The target was barrier-to-autointegration factor 1 from Rhabditida.

Target sequence, possibly a single domain: MSTSVKHREFIGEPMGDKEVTAIAGIGETYGKKLAEKGYDKAYVLLGQFLLLKKDQEIFIDWLKEEVGVSAQHGKNAAACLHEWTEQYM

Starting nanobody, numbered sequentially like the target: QVQLVETGGGLVQAGGSLRLSCAASGSTSGIYIMGWFRQAPGKEREFVATINIINGSTYYADSVKGRFTISRDNGKNMVYLQMHSLKPEDTAIYYCAAVVFFLGEKVEVYLYWGQGTQVTVSS

Predicted complex (target, then binder):
């Protein structure tokens, strides 16, 4: 599986207070919808990922059903967050 | 430190209703997200519902949609799970969970769990 430049840039440093749009798979449209639901910072989306990731598909299903994120973009976001946690947590 | 205490569990007949409460105490200013999970005997813990504490946005597992409602108390660090139309398959220990952020020089994210409350639905 290839990774995007955005993915590699995100996992290359601590996330700090970056906007949620810094996460691979989350563009401006998805980011706006996430912000409206209270998930405007990357670290907030990380928190939701950590809460839901035990059931691997729940995080991706949540993104799809509540935000409209395609399955592939949801997988990209989950992989990006997972890899970030492996490096910095 | 954050401590979560669930209350409201008990025995109820199928078709009945029950309301669970989760009280958060300690360093609660960093709580952004809370949720309910459950674990039936012999099964893995499963997702039930989540709520964004900041704005009230909610999400439910398919198995409980339309029957369960997660909510928050604006004046307290309380989260509720209102359960209606209960079925025997809803029998489980219900756990409250909270995602806590500590925003210092670096962002720290922690996941806390309560001890659980038993819900038993008889047929």
């Amino acid at each position: 599986m290839s990774t995007s430049v955005k993915h590699r840039e995100f996992i290359g440093e601590p996330m700090g207070d970056k906007e949620v749009t810094a996460i691979a798979g989350i563009g401006e449209t998805y980011g706006k919808k996430l912000a409206e639901k209270g998930y405007d910072k990357a670290y907030v989306l990380l928190g939701q990922f950590l809460l839901l990731k035990k059931d691997q598909e729940i995080f991706i299903d949540w993104l799809k059903e509540e935000v409209g994120v395609s399955a592939q973009h949801g997988k990209n976001a989950a992989a990006c967050l997972h890899e970030w946690t492996e490096q910095y947590m | 430190q954050v401590q979560l205490v669930e209350t409201g569990g008990g025995l109820v007949q199928a078709g009945g209703s029950l309301r669970l409460s989760c009280a958060a105490s300690g360093s609660t200013s960093g709580i952004y997200i809370m949720g309910w999970f459950r674990q039936a005997p012999g099964k893995e813990r499963e997702f039930v519902a989540t709520i964004n504490i900041i704005n009230g946005s909610t999400y439910y597992a398919d198995s409980v949609k339309g029957r369960f409602t997660i909510s928050r108390d604006n004046g307290k660090n309380m989260v509720y799970l209102q359960m209606h139309s209960l079925k025997p398959e809803d029998t489980a220990i219900y756990y409250c969970a909270a995602v806590v952020f500590f925003l210092g020089e670096k962002v720290e994210v922690y996941l806390y769990w309560g001890q659980g409350t038993q819900v038993t639905v008889s047929s």

All structures and binding effects described here were predicted by a model, and none is an experimental finding.

The first candidate changed the binder's Asn52 to Lys, Asn55 to Gly and Thr58 to Arg in CDR2, and Phe101 to Tyr in CDR3. The thing to know about this set is that it greatly weakened the predicted interaction. Lys52 kept a hydrogen bond to the backbone of target Gly38 but lost the one to Lys37, and Gly55 gave up backbone bonds to target Glu36 and Lys37. Arg58 made no lasting contact, while Tyr101 added backbone bonds to target Tyr43, Val44 and Gly47. No single change could be blamed, and the starting design remained the parent.

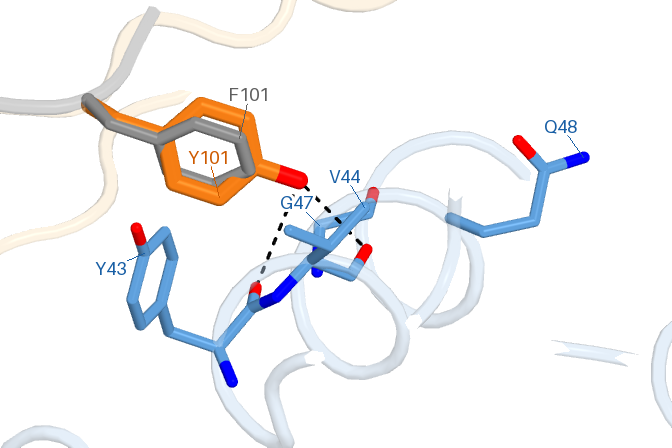
Phe101 to Tyr, with the old side chain gray, the new one orange, and target Tyr43, Val44, Gly47 and Gln48 blue. Only one of the repeated predictions is pictured each time, with dashes for its possible hydrogen bonds; the text goes by what most predictions agree on, which may be fewer bonds.

The next candidate changed Ile33 to Leu in CDR1, and predicted affinity went down. Leucine retained isoleucine's contacts with target Tyr39 and Gln48 and added Gly47, while binder Phe37 reached target Lys53. These gains did not explain the decline, though the site may prefer isoleucine's branching close to the backbone.

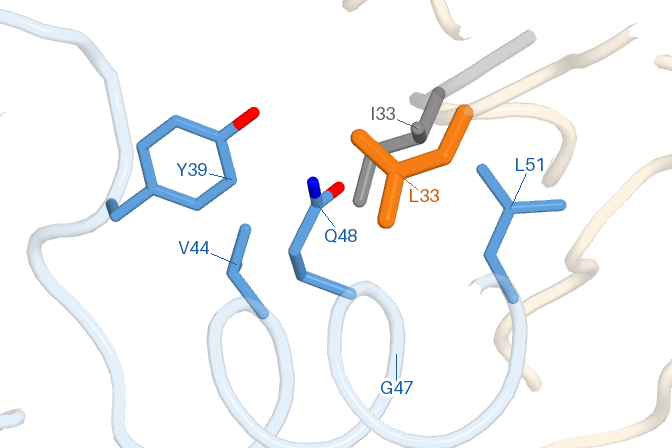
Ile33 to Leu among target Tyr39, Val44, Gly47, Gln48 and Leu51.

With Leu103 to Phe and Val107 to Ala, both in CDR3, affinity was expected to decrease sharply. Both original residues rested against target Tyr43, and the variant could not be placed reliably on the target. Enlarging one side chain while shortening the other may have spoiled their shared fit around that ring.

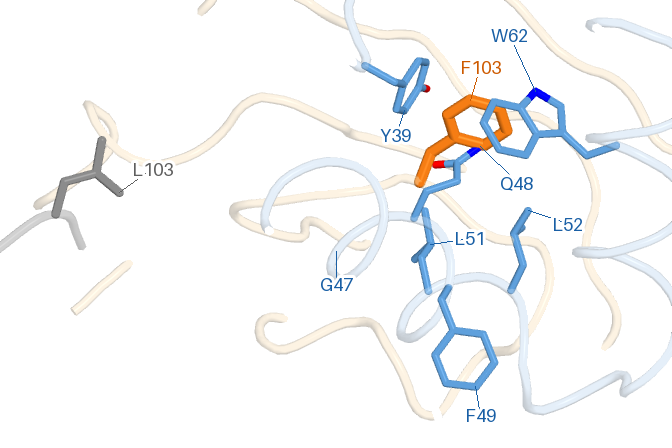
Leu103 to Phe, overlaid on the parent's pose, with target Tyr39, Gly47, Gln48, Phe49, Leu51, Leu52 and Trp62.

Asn55 to Gly, this time alone, seemed to enhance affinity in the model. The asparagine had hydrogen-bonded to the backbone of target Glu36 and Lys37, whereas glycine only grazed Lys37 and Gly38. Elsewhere, binder Leu111 gained contact with target Leu50, and binder Tyr59 lost its hydrogen bond to target Glu65. Exposed hydrogen bonds compete with water and often contribute little, so giving these up may have let CDR2 settle more comfortably. This candidate became the parent.

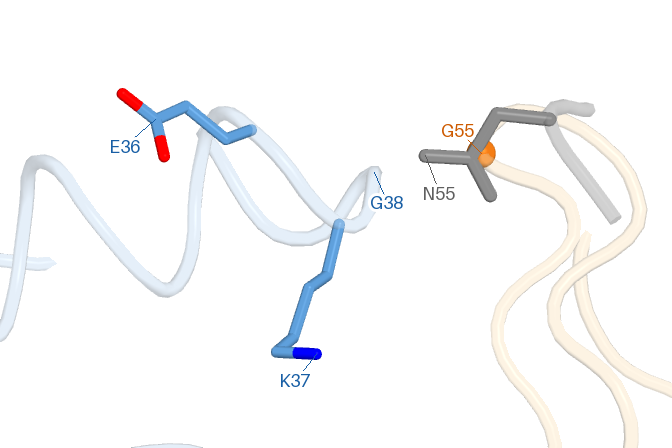
Asn55 to Gly beside target Glu36, Lys37 and Gly38.

Tyr59 to Lys in CDR2 came with Phe101 to Leu in CDR3. Put simply, the pair was predicted to make the binder stick far less tightly. Tyr59 had lain against target Trp62, Glu65 and Glu66, and Phe101 against target Tyr43, Val44 and Gly47. With both rings gone, the model found no dependable arrangement, suggesting that a positive charge near the glutamates could not compensate.

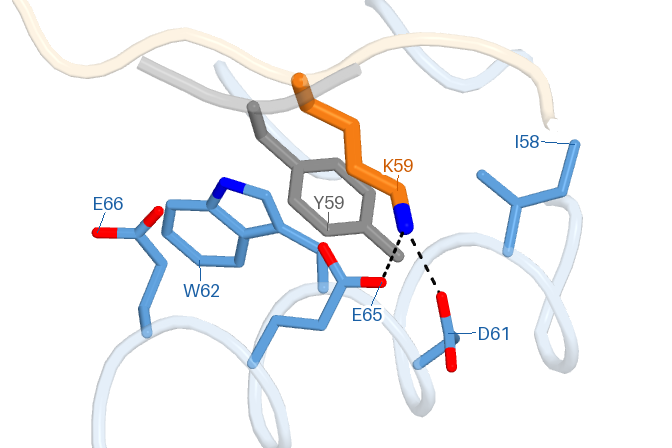
Tyr59 to Lys with target Ile58, Asp61, Trp62, Glu65 and Glu66.

Changing Asn52 to Glu in CDR2 left the nanobody a much weaker predicted binder. Glutamate still touched target Tyr39 but lost the hydrogen bond to the Gly38 backbone. Binder Tyr32, Ile33 and Leu111 also lost contacts, although Thr50 reached target Leu51. Unlike asparagine, a charged glutamate side chain cannot donate a hydrogen bond, and its extra length may also have disturbed the fit.

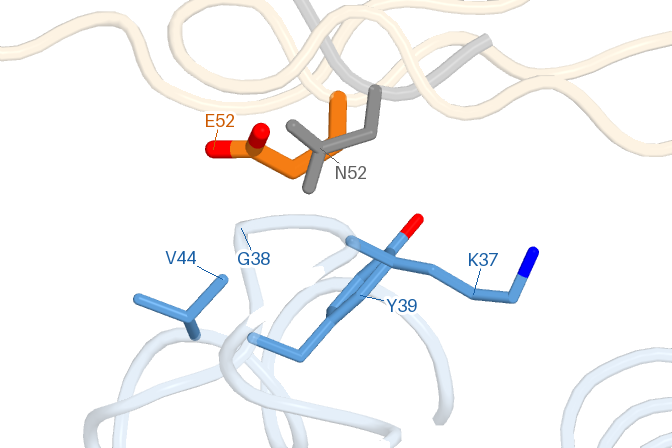
Asn52 to Glu near target Lys37, Gly38, Tyr39 and Val44.

The thing to know about Gly55 to Val in CDR2 with Phe101 to Arg in CDR3 is that they left the predicted interaction about the same. Val55 met target Lys37 and Gly38 more fully than glycine had. Arg101 stayed on target Tyr43 and traded Val44 and Gly47 for a salt bridge with Asp17. Binder Tyr32 gained contacts with target Tyr43 and Gly47, while binder Leu103 and Leu111 lost contacts. Gains and losses may have cancelled, and the parent was kept.

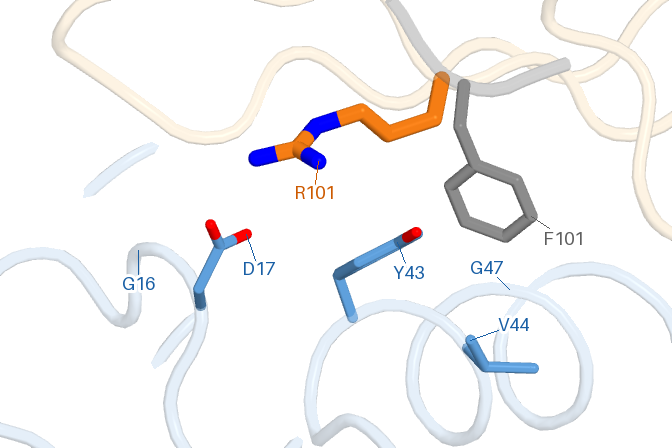
Phe101 to Arg with target Gly16, Asp17, Tyr43, Val44 and Gly47.

Predicted affinity for the Phe101 to Ser variant went down. Serine touched target Tyr43 but no longer Val44 or Gly47. Binder Tyr32 again picked up nearby contacts, while binder Tyr59 lost target Glu65 and Leu111 lost target Leu50. A small polar residue probably covered too little of this helix, and it offered no salt bridge in return.

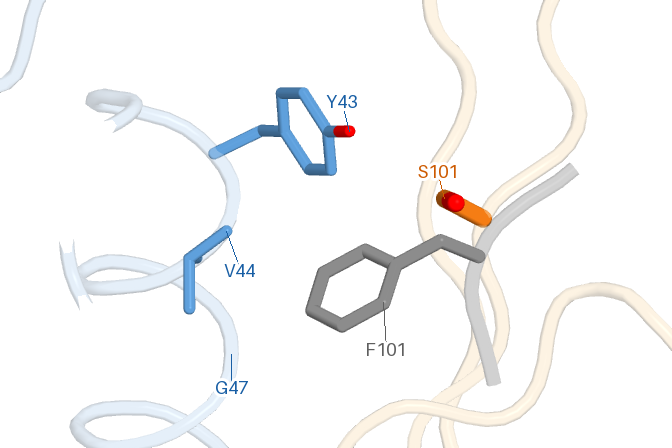
Phe101 to Ser beside target Tyr43, Val44 and Gly47.

With Tyr59 to Arg alone, affinity was expected to decrease steeply. The tyrosine's contacts with target Trp62, Glu65 and Glu66 gave way to a complex too uncertain to interpret. Arginine might look well suited to an acidic patch, but the result suggested that tyrosine's fit beside the tryptophan mattered more than opposite charge.

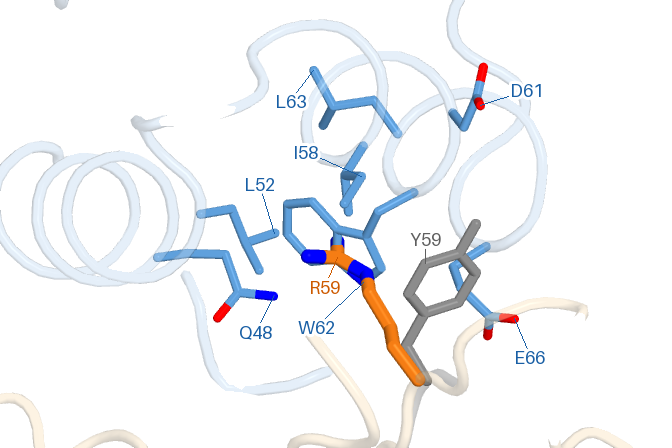
Tyr59 to Arg, overlaid on the parent's pose, with target Gln48, Leu52, Ile58, Asp61, Trp62, Leu63 and Glu66.

Tyr59 to Glu in CDR2, together with Val109 to Ser in CDR3, seemed to diminish computed affinity severely. No trustworthy binding geometry emerged. Judging from the parent, glutamate would bring a negative charge toward target Glu65 and Glu66, while serine would remove a hydrophobic partner of target Leu50. Either could have contributed.

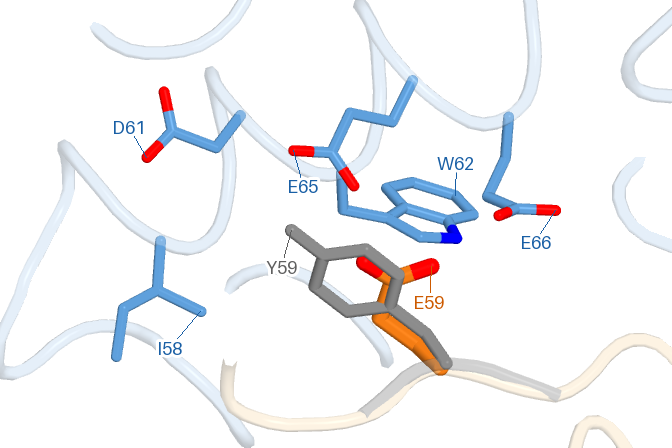
Tyr59 to Glu, overlaid on the parent's pose, with target Ile58, Asp61, Trp62, Glu65 and Glu66.

Another candidate changed Asn52 to Gln and Tyr59 to Phe, both in CDR2. Put simply, the modelled binder stuck much less tightly. Gln52 preserved the backbone hydrogen bond to target Gly38 and the contact with Tyr39. Phe59 kept target Trp62 but lost Glu65 and Glu66, and binder Leu111 lost target Leu50. The missing hydroxyl was a plausible cause, though glutamine's extra length could also have strained the loop.

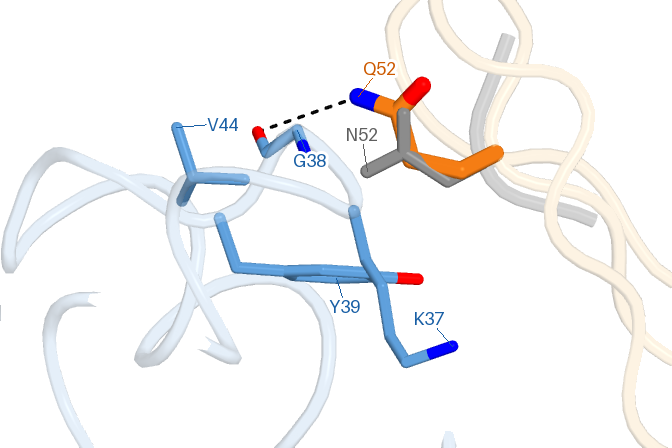
Asn52 to Gln near target Lys37, Gly38, Tyr39 and Val44.

Changing Val107 to Ile and Tyr110 to Lys in CDR3 left the nanobody a stronger predicted binder. Ile107 touched target Gly16 and Tyr43, as valine had, and position 110 made no persistent contact before or after. Binder Tyr59 regained its hydrogen bond to target Glu65. Isoleucine may have filled the space better, or lysine may have acted indirectly through the loop. Both changes were carried into the new parent.

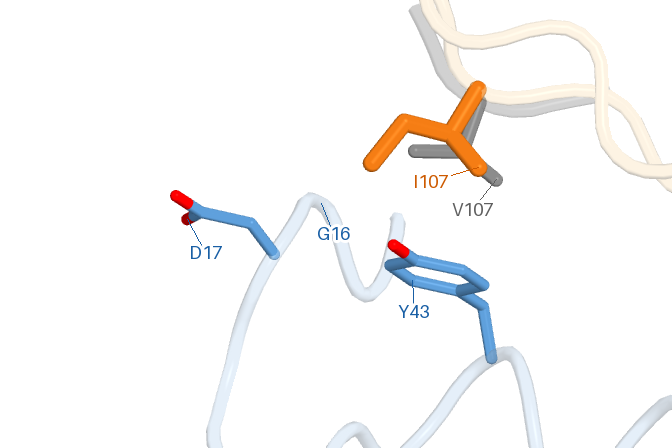
Val107 to Ile with target Gly16, Asp17 and Tyr43.

The next candidate combined Tyr32 to Phe in CDR1, Asn52 to Met and Thr58 to Pro in CDR2, and Leu103 to His in CDR3. The thing to know is that they greatly weakened the modelled interaction. Phe32 added target Gly47 and Met52 added target Val44, but methionine lost the hydrogen bond to Gly38. His103 came away from target Tyr43, and Pro58, like threonine, only brushed target Glu66. Binder Ile33, Ser57 and Tyr59 lost interactions too, so the damage may have had several sources.

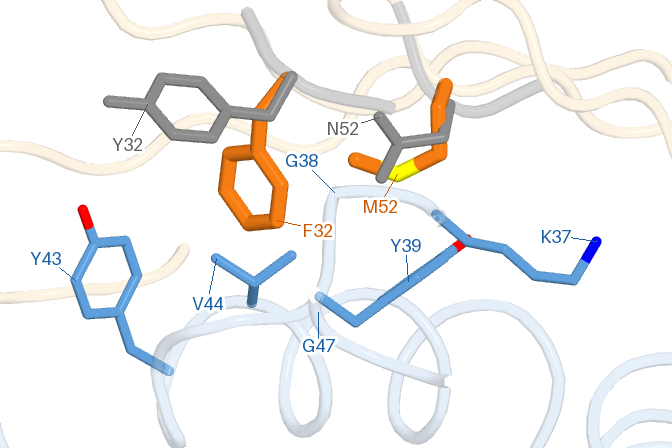
Asn52 to Met and Tyr32 to Phe with target Lys37, Gly38, Tyr39, Tyr43, Val44 and Gly47.

For the variant with Ser57 to Glu in CDR2 and Ala97 to Met in CDR3, predicted affinity went far down. Ser57 had hydrogen-bonded to the backbone of target Lys37, and Ala97 had just reached target Leu51. The new complex could not be modelled with confidence, perhaps because one or both sites lacked room for a long side chain.

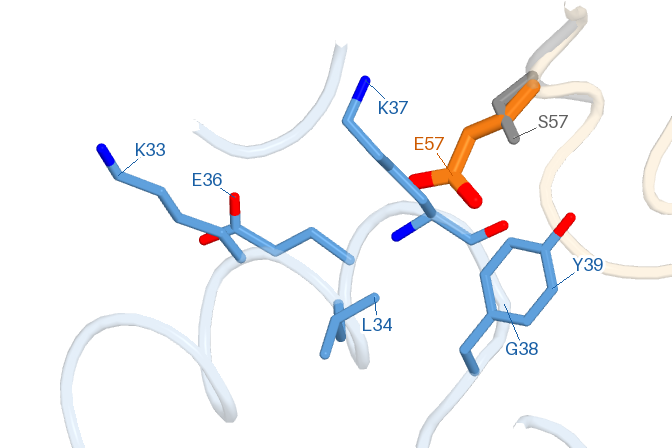
Ser57 to Glu, overlaid on the parent's pose, with target Lys33, Leu34, Glu36, Lys37, Gly38 and Tyr39.

With Val99 to Ile in CDR3, affinity was expected to stay roughly put. Both residues contacted target Gly47 and Leu51. Binder Ile33 gained target Gly47, while binder Ser57 lost its backbone hydrogen bond and Leu111 lost target Leu50. The extra carbon appeared to be tolerated without net benefit, and the parent kept valine.

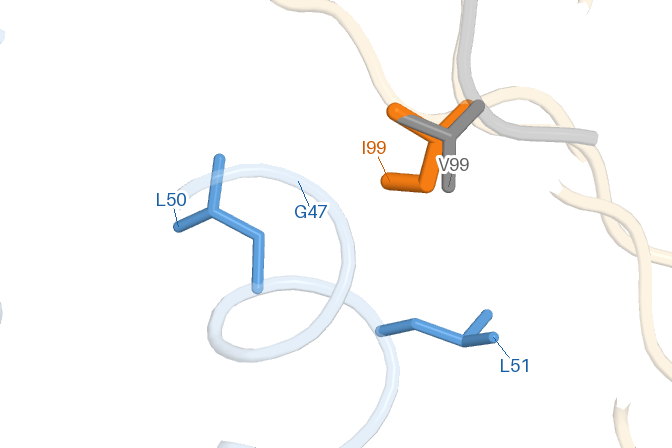
Val99 to Ile beside target Gly47, Leu50 and Leu51.

Met34 to Val in CDR1, Ile53 to Val in CDR2, and Phe101 to Ile and Val109 to Ile in CDR3 together seemed to enhance predicted affinity. Positions 34 and 53 had no consistent target contact in either form. Ile101 held target Tyr43 and Val44 but gave up Gly47, showing that an aromatic ring was dispensable here. Ile109 kept target Leu50 and extended to Tyr43 and Leu46. That broader hydrophobic contact may have helped, although no change was isolated. All four passed into the parent.

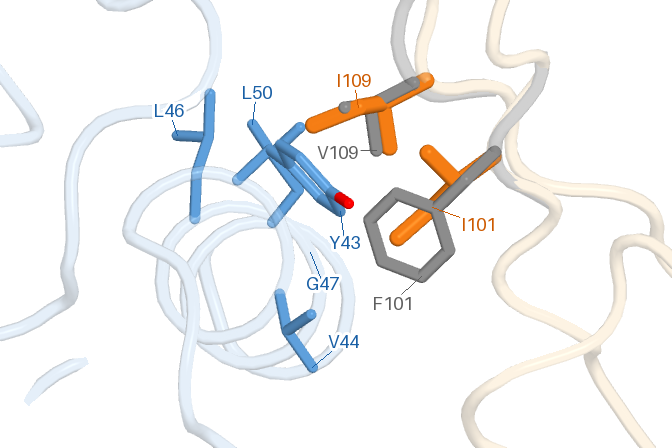
Val109 to Ile and Phe101 to Ile with target Tyr43, Val44, Leu46, Gly47 and Leu50.

Put simply, Gly35 to Val in CDR1 was predicted to make the binder stick far less tightly. Valine pressed against target Leu51, which glycine had only skimmed, but binder Phe37 lost that same leucine and Ile109 lost target Leu50. The absence of a side chain at position 35 probably left room for the target helix to sit close.

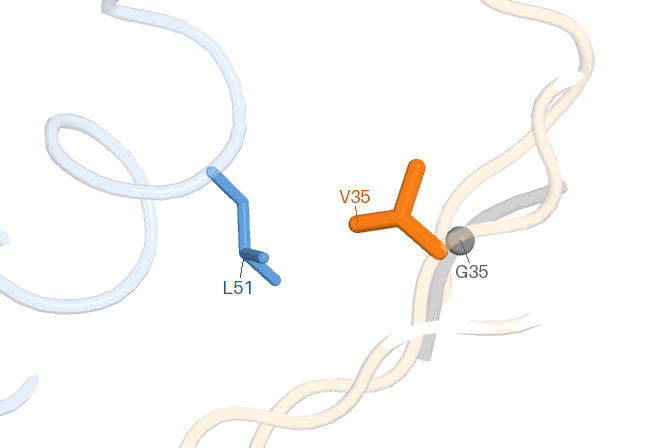
Gly35 to Val beside target Leu51.

Changing Gly35 to Asp in CDR1, Thr50 to Gln in CDR2, and Val99 to Tyr and Ile109 to Phe in CDR3 left a much weaker predicted binder. In the parent, the first three positions bordered target Leu51, and Ile109 met target Tyr43, Leu46 and Leu50. The model settled on no convincing complex, plausibly because larger side chains and a new charge crowded this hydrophobic patch.

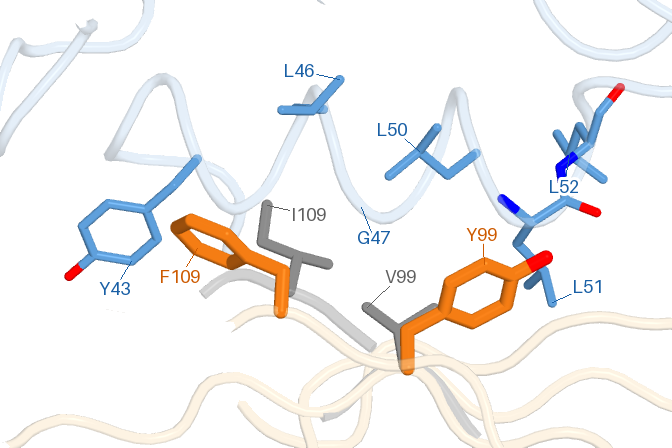
Ile109 to Phe and Val99 to Tyr, overlaid on the parent's pose, with target Tyr43, Leu46, Gly47, Leu50, Leu51 and Leu52.

The best design overall carried Met34 to Val, Ile53 to Val, Asn55 to Gly, Phe101 to Ile, Val107 to Ile, Val109 to Ile and Tyr110 to Lys. It was predicted to bind far better than the start, with a confidently modelled interface.

Final sequence: QVQLVETGGGLVQAGGSLRLSCAASGSTSGIYIVGWFRQAPGKEREFVATINVIGGSTYYADSVKGRFTISRDNGKNMVYLQMHSLKPEDTAIYYCAAVVIFLGEKIEIKLYWGQGTQVTVSS

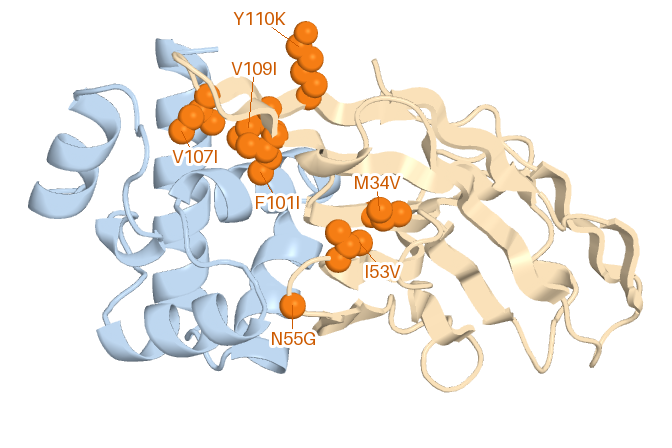
The whole final complex, with the target pale blue, the binder pale orange, and side chains that differ from the start as orange spheres.

The predictions favored a binder that covered the target helix from Tyr43 to Leu52 with closely fitted hydrophobic side chains. In the binder, Tyr32, Ile33 and the framework residues Phe37 and Phe47 shared this job with aliphatic CDR3 residues at 99, 101, 103, 107, 109 and 111. Isoleucine was preferred to leucine at 33, matched valine at 99, and appeared in improved combinations at 101, 107 and 109. In CDR2, the model favored short polar Asn52 and Ser57, bonded to the backbone of target Gly38 and Lys37, along with glycine over asparagine at 55. It also favored keeping Tyr59 against target Trp62 and Glu65, the latter forming a salt bridge with binder Lys65.

The changes to avoid, on the evidence of single-change predictions, were valine at 35, glutamate at 52, arginine at 59 and serine at 101. Combined changes further cautioned against any longer residue at 52, any replacement of Tyr59 or Leu103, and large or charged side chains around target Leu51.